Nanobody design against UPF0102 protein KC992_03225

The target is UPF0102 protein KC992_03225 from a Candidatus Saccharibacteria bacterium, possibly a single domain of it.

Target sequence: MSTTSAGREAESTVTRFLESNGHRIEAQNWRTRWCEIDIVSIKHKCVYFTEVKYRSSSDWGSGLEYITPNKLKQMKFAAEFWLAEHNWKGEAVLLGAEVDGDGVIALVEI

Starting nanobody, numbered sequentially along the chain: DVQLVESGGGLVQPGGSLRLSCAASESTGPIRKVAWYRQGPGEQRELVAVILLSGSSRYADSVKGRFTISRDNAKNMVYLLMSNLRPEDTAVYYCNRYENGPWGQGTQVTVSS

The predicted pose of the binder on its target:
Amino acid sequence: MSTTSAGREAESTVTRFLESNGHRIEAQNWRTRWCEIDIVSIKHKCVYFTEVKYRSSSDWGSGLEYITPNKLKQMKFAAEFWLAEHNWKGEAVLLGAEVDGDGVIALVEI
Amino acid sequence: DVQLVESGGGLVQPGGSLRLSCAASESTGPIRKVAWYRQGPGEQRELVAVILLSGSSRYADSVKGRFTISRDNAKNMVYLLMSNLRPEDTAVYYCNRYENGPWGQGTQVTVSS
């Protein structure tokens, strides 16, 4: 999803939005053999795992509707993997970010 | 950093089963992530399976359906149940907390008729 020009721009838009809101970006496109995370960021003592979706102007529904039960399971596995790999002791939050050509449309805790 | 110790390897005929064990010699709590790796003769070490504290797990395609990783948090143990073993499963098996962490001596599994 992040391999197209629009996808790369969407992720960059979200990282800038997160930074302007006090997050430090820890990783973009974090990958392991079994999982991946679009954006990992930290604000205070909480780590945020963000899935980014670019919404074309022709879409009328929320892009966050694409977070199916299976996608949520994938996100939870990846988050737990990251937490264990980094021995993270603080809070952790999953985020969904929806972006269009004008910027971040929504950033929602999942 | 906790050292993990592998055990349970042996010699078995094709189609047989073995259960490997992975134990921590010191710990105040369950290990949050454990992965099994293996290294066959003349081969690179490869990932076999991983299990997280929640019990969530993943498997390499070459072993999916034949191997089962599990854990007993009360005993601080992680297991790899290997079923329907094949000669190509012959390897030294290792468990590790981190992909780049210290490696134990491993436990030898030999599948031979």

All structures and binding effects here are computed predictions, not measurements.

Round 1 makes Ser57→Ala and Arg58→Asn in the binder's CDR2, leaving a weaker predicted binder than the starting template. Arg58 lies against target Trp34 and Phe77, while Ser57 only grazes Phe77. The variant cannot be placed reliably, perhaps because asparagine is too short to cover those rings.

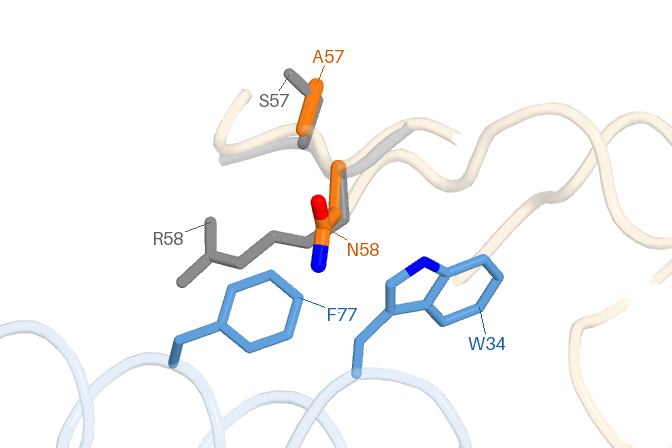
Arg58→Asn and Ser57→Ala, overlaid on the template's pose near target Trp34 and Phe77, with old side chains gray, new ones orange and target residues blue. Throughout, dashed lines are the polar contacts of just the one model drawn; the discussion ignores those that don't recur across predictions.

If round 2's CDR2 edits, Leu52→His and Leu53→Arg, were made, binding would probably be compromised. Leu52 rests on target Phe77, Glu80 and Phe81, and the Leu53 backbone hydrogen-bonds to Glu80. The new pose is uncertain; polar histidine may suit that largely aromatic patch poorly.

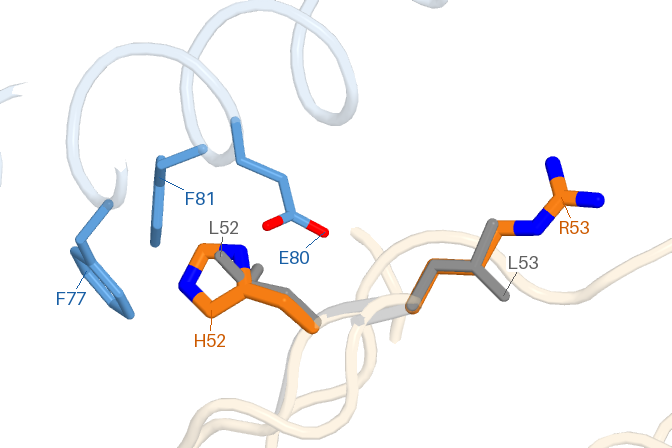
Leu52→His and Leu53→Arg, overlaid on the template's pose near target Phe77, Glu80 and Phe81.

With Arg32→Lys and Lys33→Ile in CDR1, round 3 moves predicted affinity up, and this variant becomes the template. Lys32 keeps the contact with target Ala84 and the hydrogen bond to Asn87, loses a bond to the Trp88 backbone, and remains near the like-charged Lys89. Ile33 gives up a salt bridge to target Glu85 but still sits on Phe81 and Ala84. A nonpolar side chain may suit that surface better, though neither edit is tested alone.

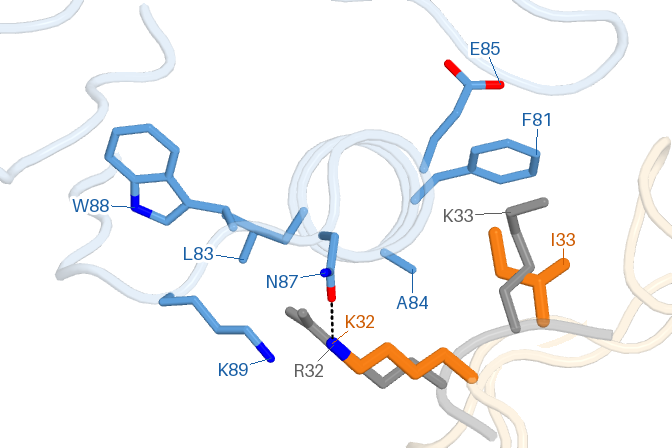
Arg32→Lys and Lys33→Ile beside target Phe81, Ala84, Glu85, Asn87, Trp88 and Lys89.

For round 4, Leu52→Ile, Leu53→Gln and Arg58→Leu, the predicted direction of binding is steeply downward. The edits disturb CDR2's hold on target Trp34, Phe77, Glu80 and Phe81 together. With no dependable pose, their separate effects cannot be read.

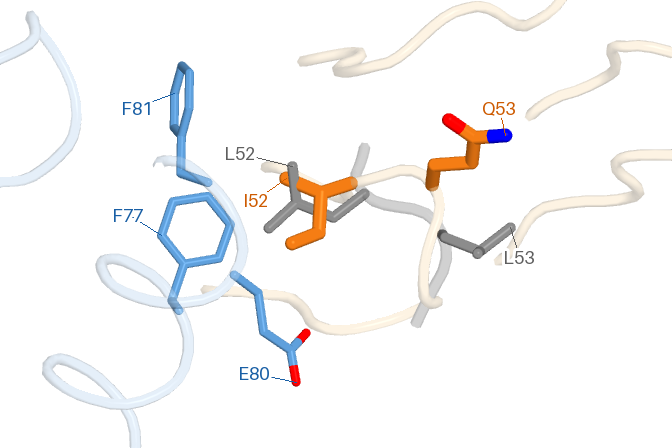
Leu52→Ile and Leu53→Gln beside target Phe77, Glu80 and Phe81.

Round 5's Val50→Trp and Leu52→Val leave a much weaker predicted binder, with no settled placement. In the template, Val50 in CDR2 touches target Trp34. Tryptophan may crowd that spot, while valine at 52 may fall short of Phe77.

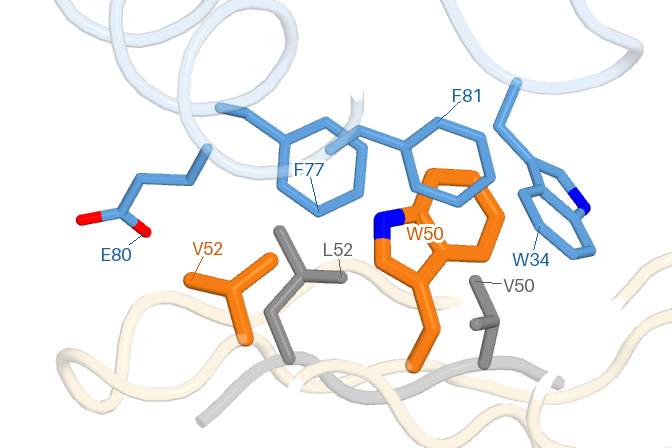
Val50→Trp and Leu52→Val beside target Trp34, Phe77, Glu80 and Phe81.

If Ser54→Arg, Ser56→Glu and Ser57→Ala were made, as in round 6, binding would probably be badly compromised. Ser54 forms side-chain and backbone hydrogen bonds with target Glu80, and Ser56 touches Phe77. The variant's position is unresolved. Arginine may not reproduce serine's short-range bond, and glutamate brings a like charge toward Glu80.

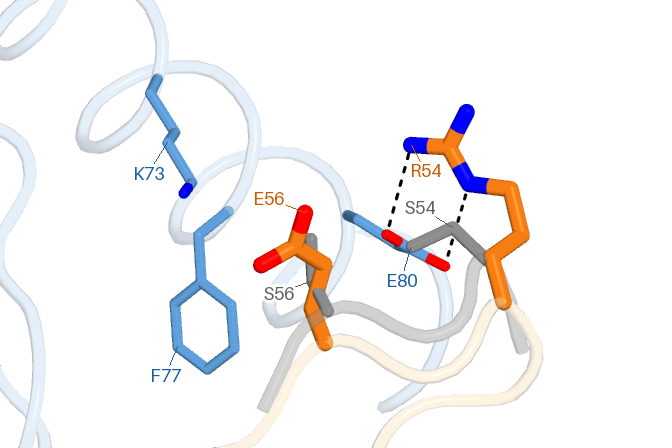
Ser54→Arg and Ser56→Glu beside target Lys73, Phe77 and Glu80.

Round 7 combines Ile33→Val, Ser54→Ala and, in CDR3, Tyr98→Thr, and predicted affinity drops sharply. Ile33 and Tyr98 both lean on target Phe81, and both shrink, while alanine lacks the hydroxyl that bonds to Glu80. Any of these losses could explain why no reliable complex emerges.

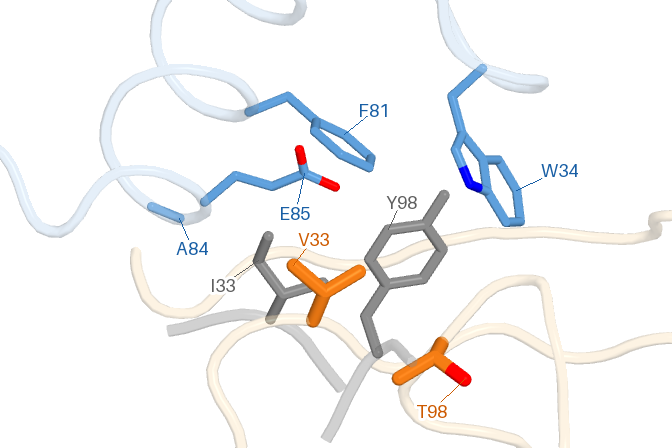
Ile33→Val and Tyr98→Thr beside target Trp34, Phe81, Ala84 and Glu85.

In round 8, with Ser54→Gly and Tyr98→Glu, predicted binding heads downward. The hydroxyl facing target Glu80 is again removed, and an acid replaces the ring against Phe81. The pose is too doubtful to show which matters more.

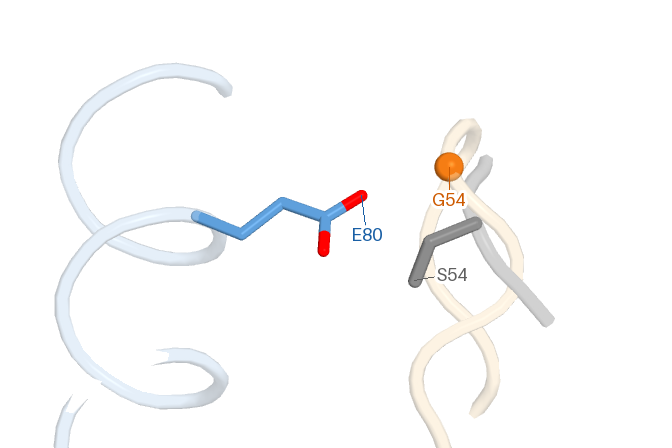
Ser54→Gly beside target Glu80.

Leu52→Ser and Arg58→Leu, in round 9, leave a far weaker predicted binder. Both template residues cover target Phe77, and the variant finds no clear seat. Serine offers little nonpolar surface, and leucine lacks arginine's reach and flat charged tip, which can stack on aromatic rings.

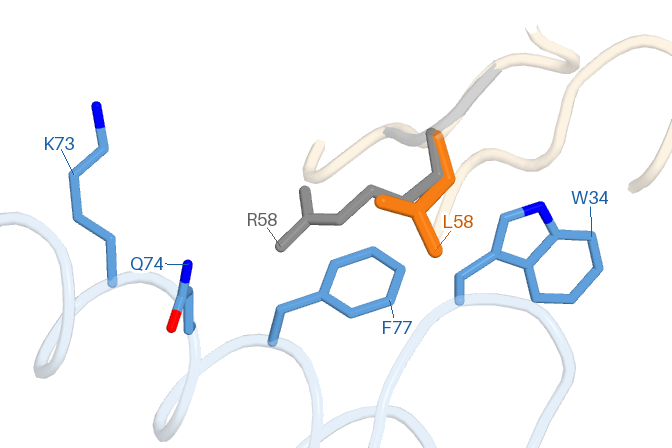
Arg58→Leu, overlaid on the template's pose near target Trp34, Lys73, Gln74 and Phe77.

If round 10's Ser56→Pro and Ser57→Ala were made, binding would probably suffer. Pro56 still touches target Phe77, Ala57 still brushes it, and binder Glu99 gains a contact with Glu85. The contacts do not clearly explain the decline, though proline may strain the loop.

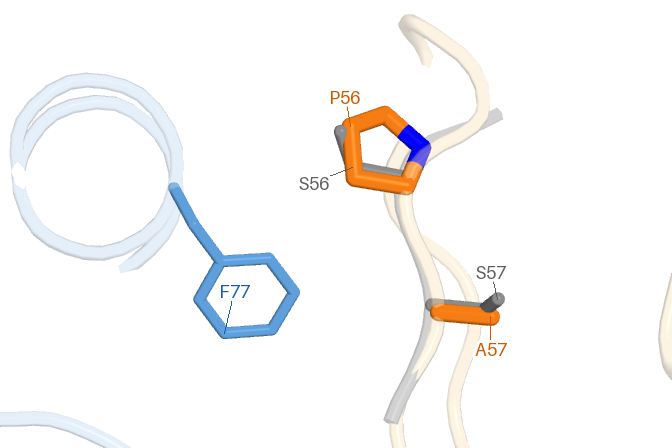
Ser56→Pro and Ser57→Ala beside target Phe77.

With Ser56→Leu and Tyr98→Phe in round 11, predicted affinity stays about flat, and the template is unchanged. Leu56 reaches target Lys76 as well as Phe77, and Phe98 keeps the contact with Phe81. Binder Val50 now meets Phe77, and Arg58 bonds to the Trp34 backbone, yet these additions bring no net gain.

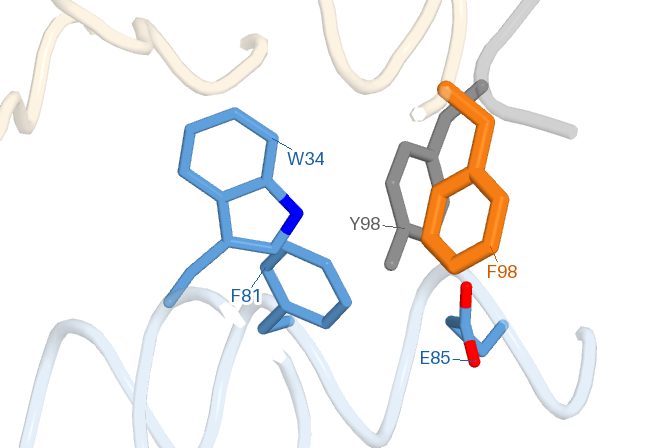
Tyr98→Phe beside target Trp34, Phe81 and Glu85.

For Ser57→Trp and Tyr98→Arg, round 12, predicted binding moves in no clear direction, so the template stands. Even tryptophan at 57 only skims target Phe77. Arg98 loses the Phe81 contact, but binder Glu99 forms a salt bridge with target Arg33 and Val50 reaches Phe77, which may compensate.

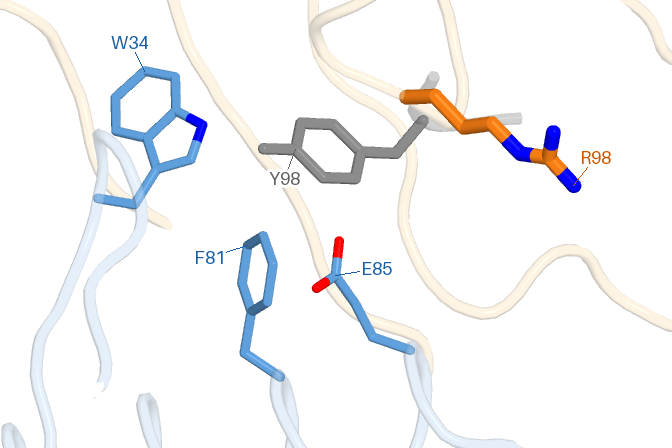
Tyr98→Arg beside target Trp34, Phe81 and Glu85.

Round 13's Val50→Leu and Ser56→Met leave a much stronger predicted binder, which becomes the template. Leu50 spans target Trp34 and Phe77, where valine touched only Trp34. Met56 extends from Phe77 to Lys76 and Glu80, and binder Tyr98 gains a hydrogen bond to Trp34. The longer nonpolar side chains probably fill space around Phe77, but the credit belongs to the pair.

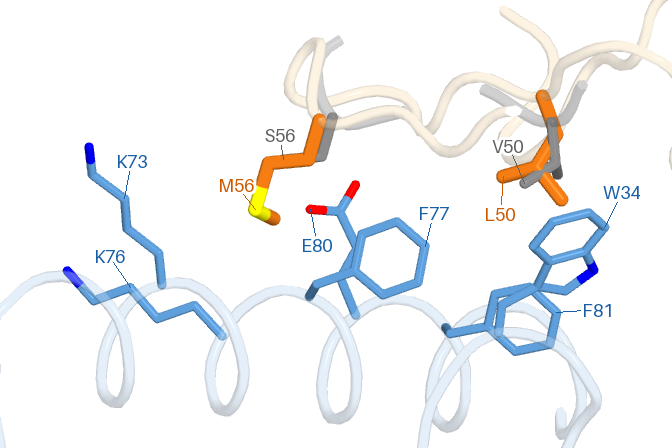
Val50→Leu and Ser56→Met beside target Trp34, Lys76, Phe77 and Glu80.

If Ser54→Met and Arg58→Pro were made, as in round 14, binding would probably be severely compromised. Methionine cannot replace serine's side-chain bond to target Glu80. Proline removes an arginine that here covers Trp34 and Phe77 and bonds to the Trp34 backbone. No trustworthy pose remains.

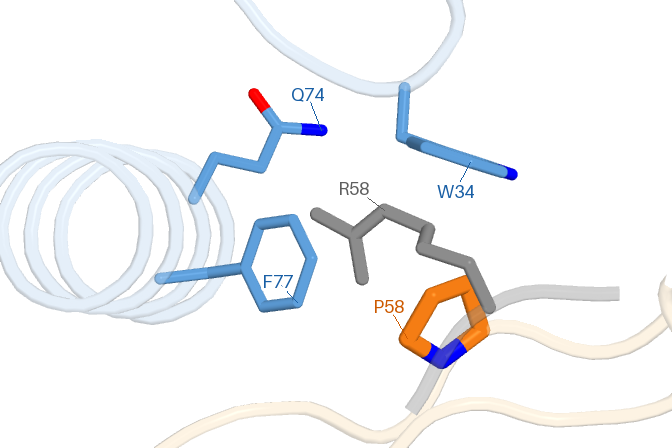
Arg58→Pro beside target Trp34, Gln74 and Phe77.

Round 15 tries Leu52→Val and Arg58→Tyr, and predicted affinity falls steeply. Valine shortens the side chain lying on target Phe77 and Glu80, and tyrosine may not match arginine's fit against Trp34. The placement is again uncertain, so both explanations are tentative.

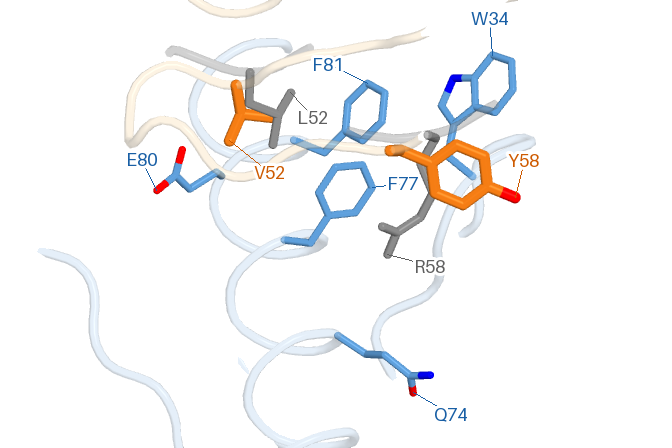
Leu52→Val and Arg58→Tyr beside target Trp34, Phe77, Glu80 and Phe81.

For round 16, with binder edits Val34→Ala in CDR1, Ser57→Ala in CDR2 and Asn100→Gly in CDR3, the predicted direction is upward, and all three are kept. Binder positions 34 and 100 make no lasting target contact before or after, and 57 still just grazes Phe77, so contacts do not explain the gain. It does suggest that Ala57 was not the main problem in rounds 1, 6 and 10.

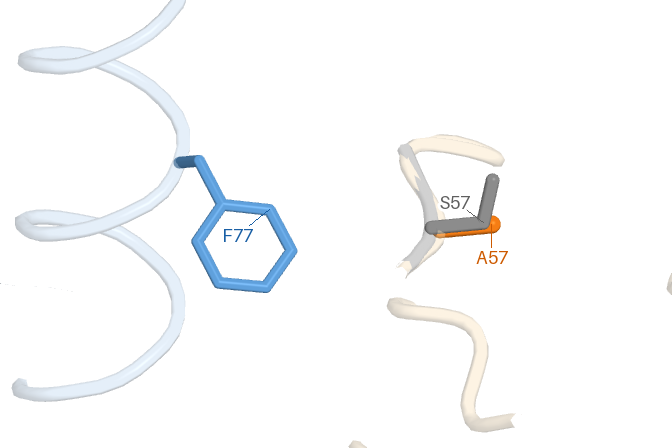
Ser57→Ala beside target Phe77.

The best design carries the edits of rounds 3, 13 and 16. It has a confidently modelled interface and is predicted to bind far better than the starting nanobody.

Final sequence: DVQLVESGGGLVQPGGSLRLSCAASESTGPIKIAAWYRQGPGEQRELVALILLSGMARYADSVKGRFTISRDNAKNMVYLLMSNLRPEDTAVYYCNRYEGGPWGQGTQVTVSS

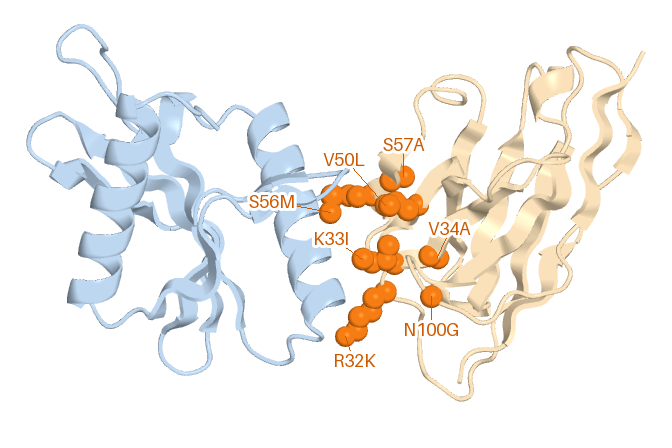
The final complex, with the target pale blue, the binder pale orange and side chains that differ from the start as orange spheres.

The predictions favor a binder that covers the target's loop residue Trp34 and the helical face bearing Phe77, Phe81 and Ala84 with well-fitted, mostly nonpolar side chains. Leu50 and Met56 supply reach around Phe77, framework Leu47 meets Trp34, and Ile33 covers Phe81 and Ala84 without needing a salt bridge. Polar anchors complete the interface: the small Ser54 and the Leu53 backbone bond to target Glu80, and Lys32 bonds to Asn87. Tyr98 touches Trp34 and Phe81, although variants with phenylalanine or arginine there hold level.

The predictions also favor keeping Leu52, Ser54 and the long Arg58. Every variant that replaces one of them fares worse, though always alongside other edits. Also best avoided, with the same caveat, are tryptophan at 50 and proline or glutamate at 56. Position 57 contributes little contact and appears to accept both small and large side chains.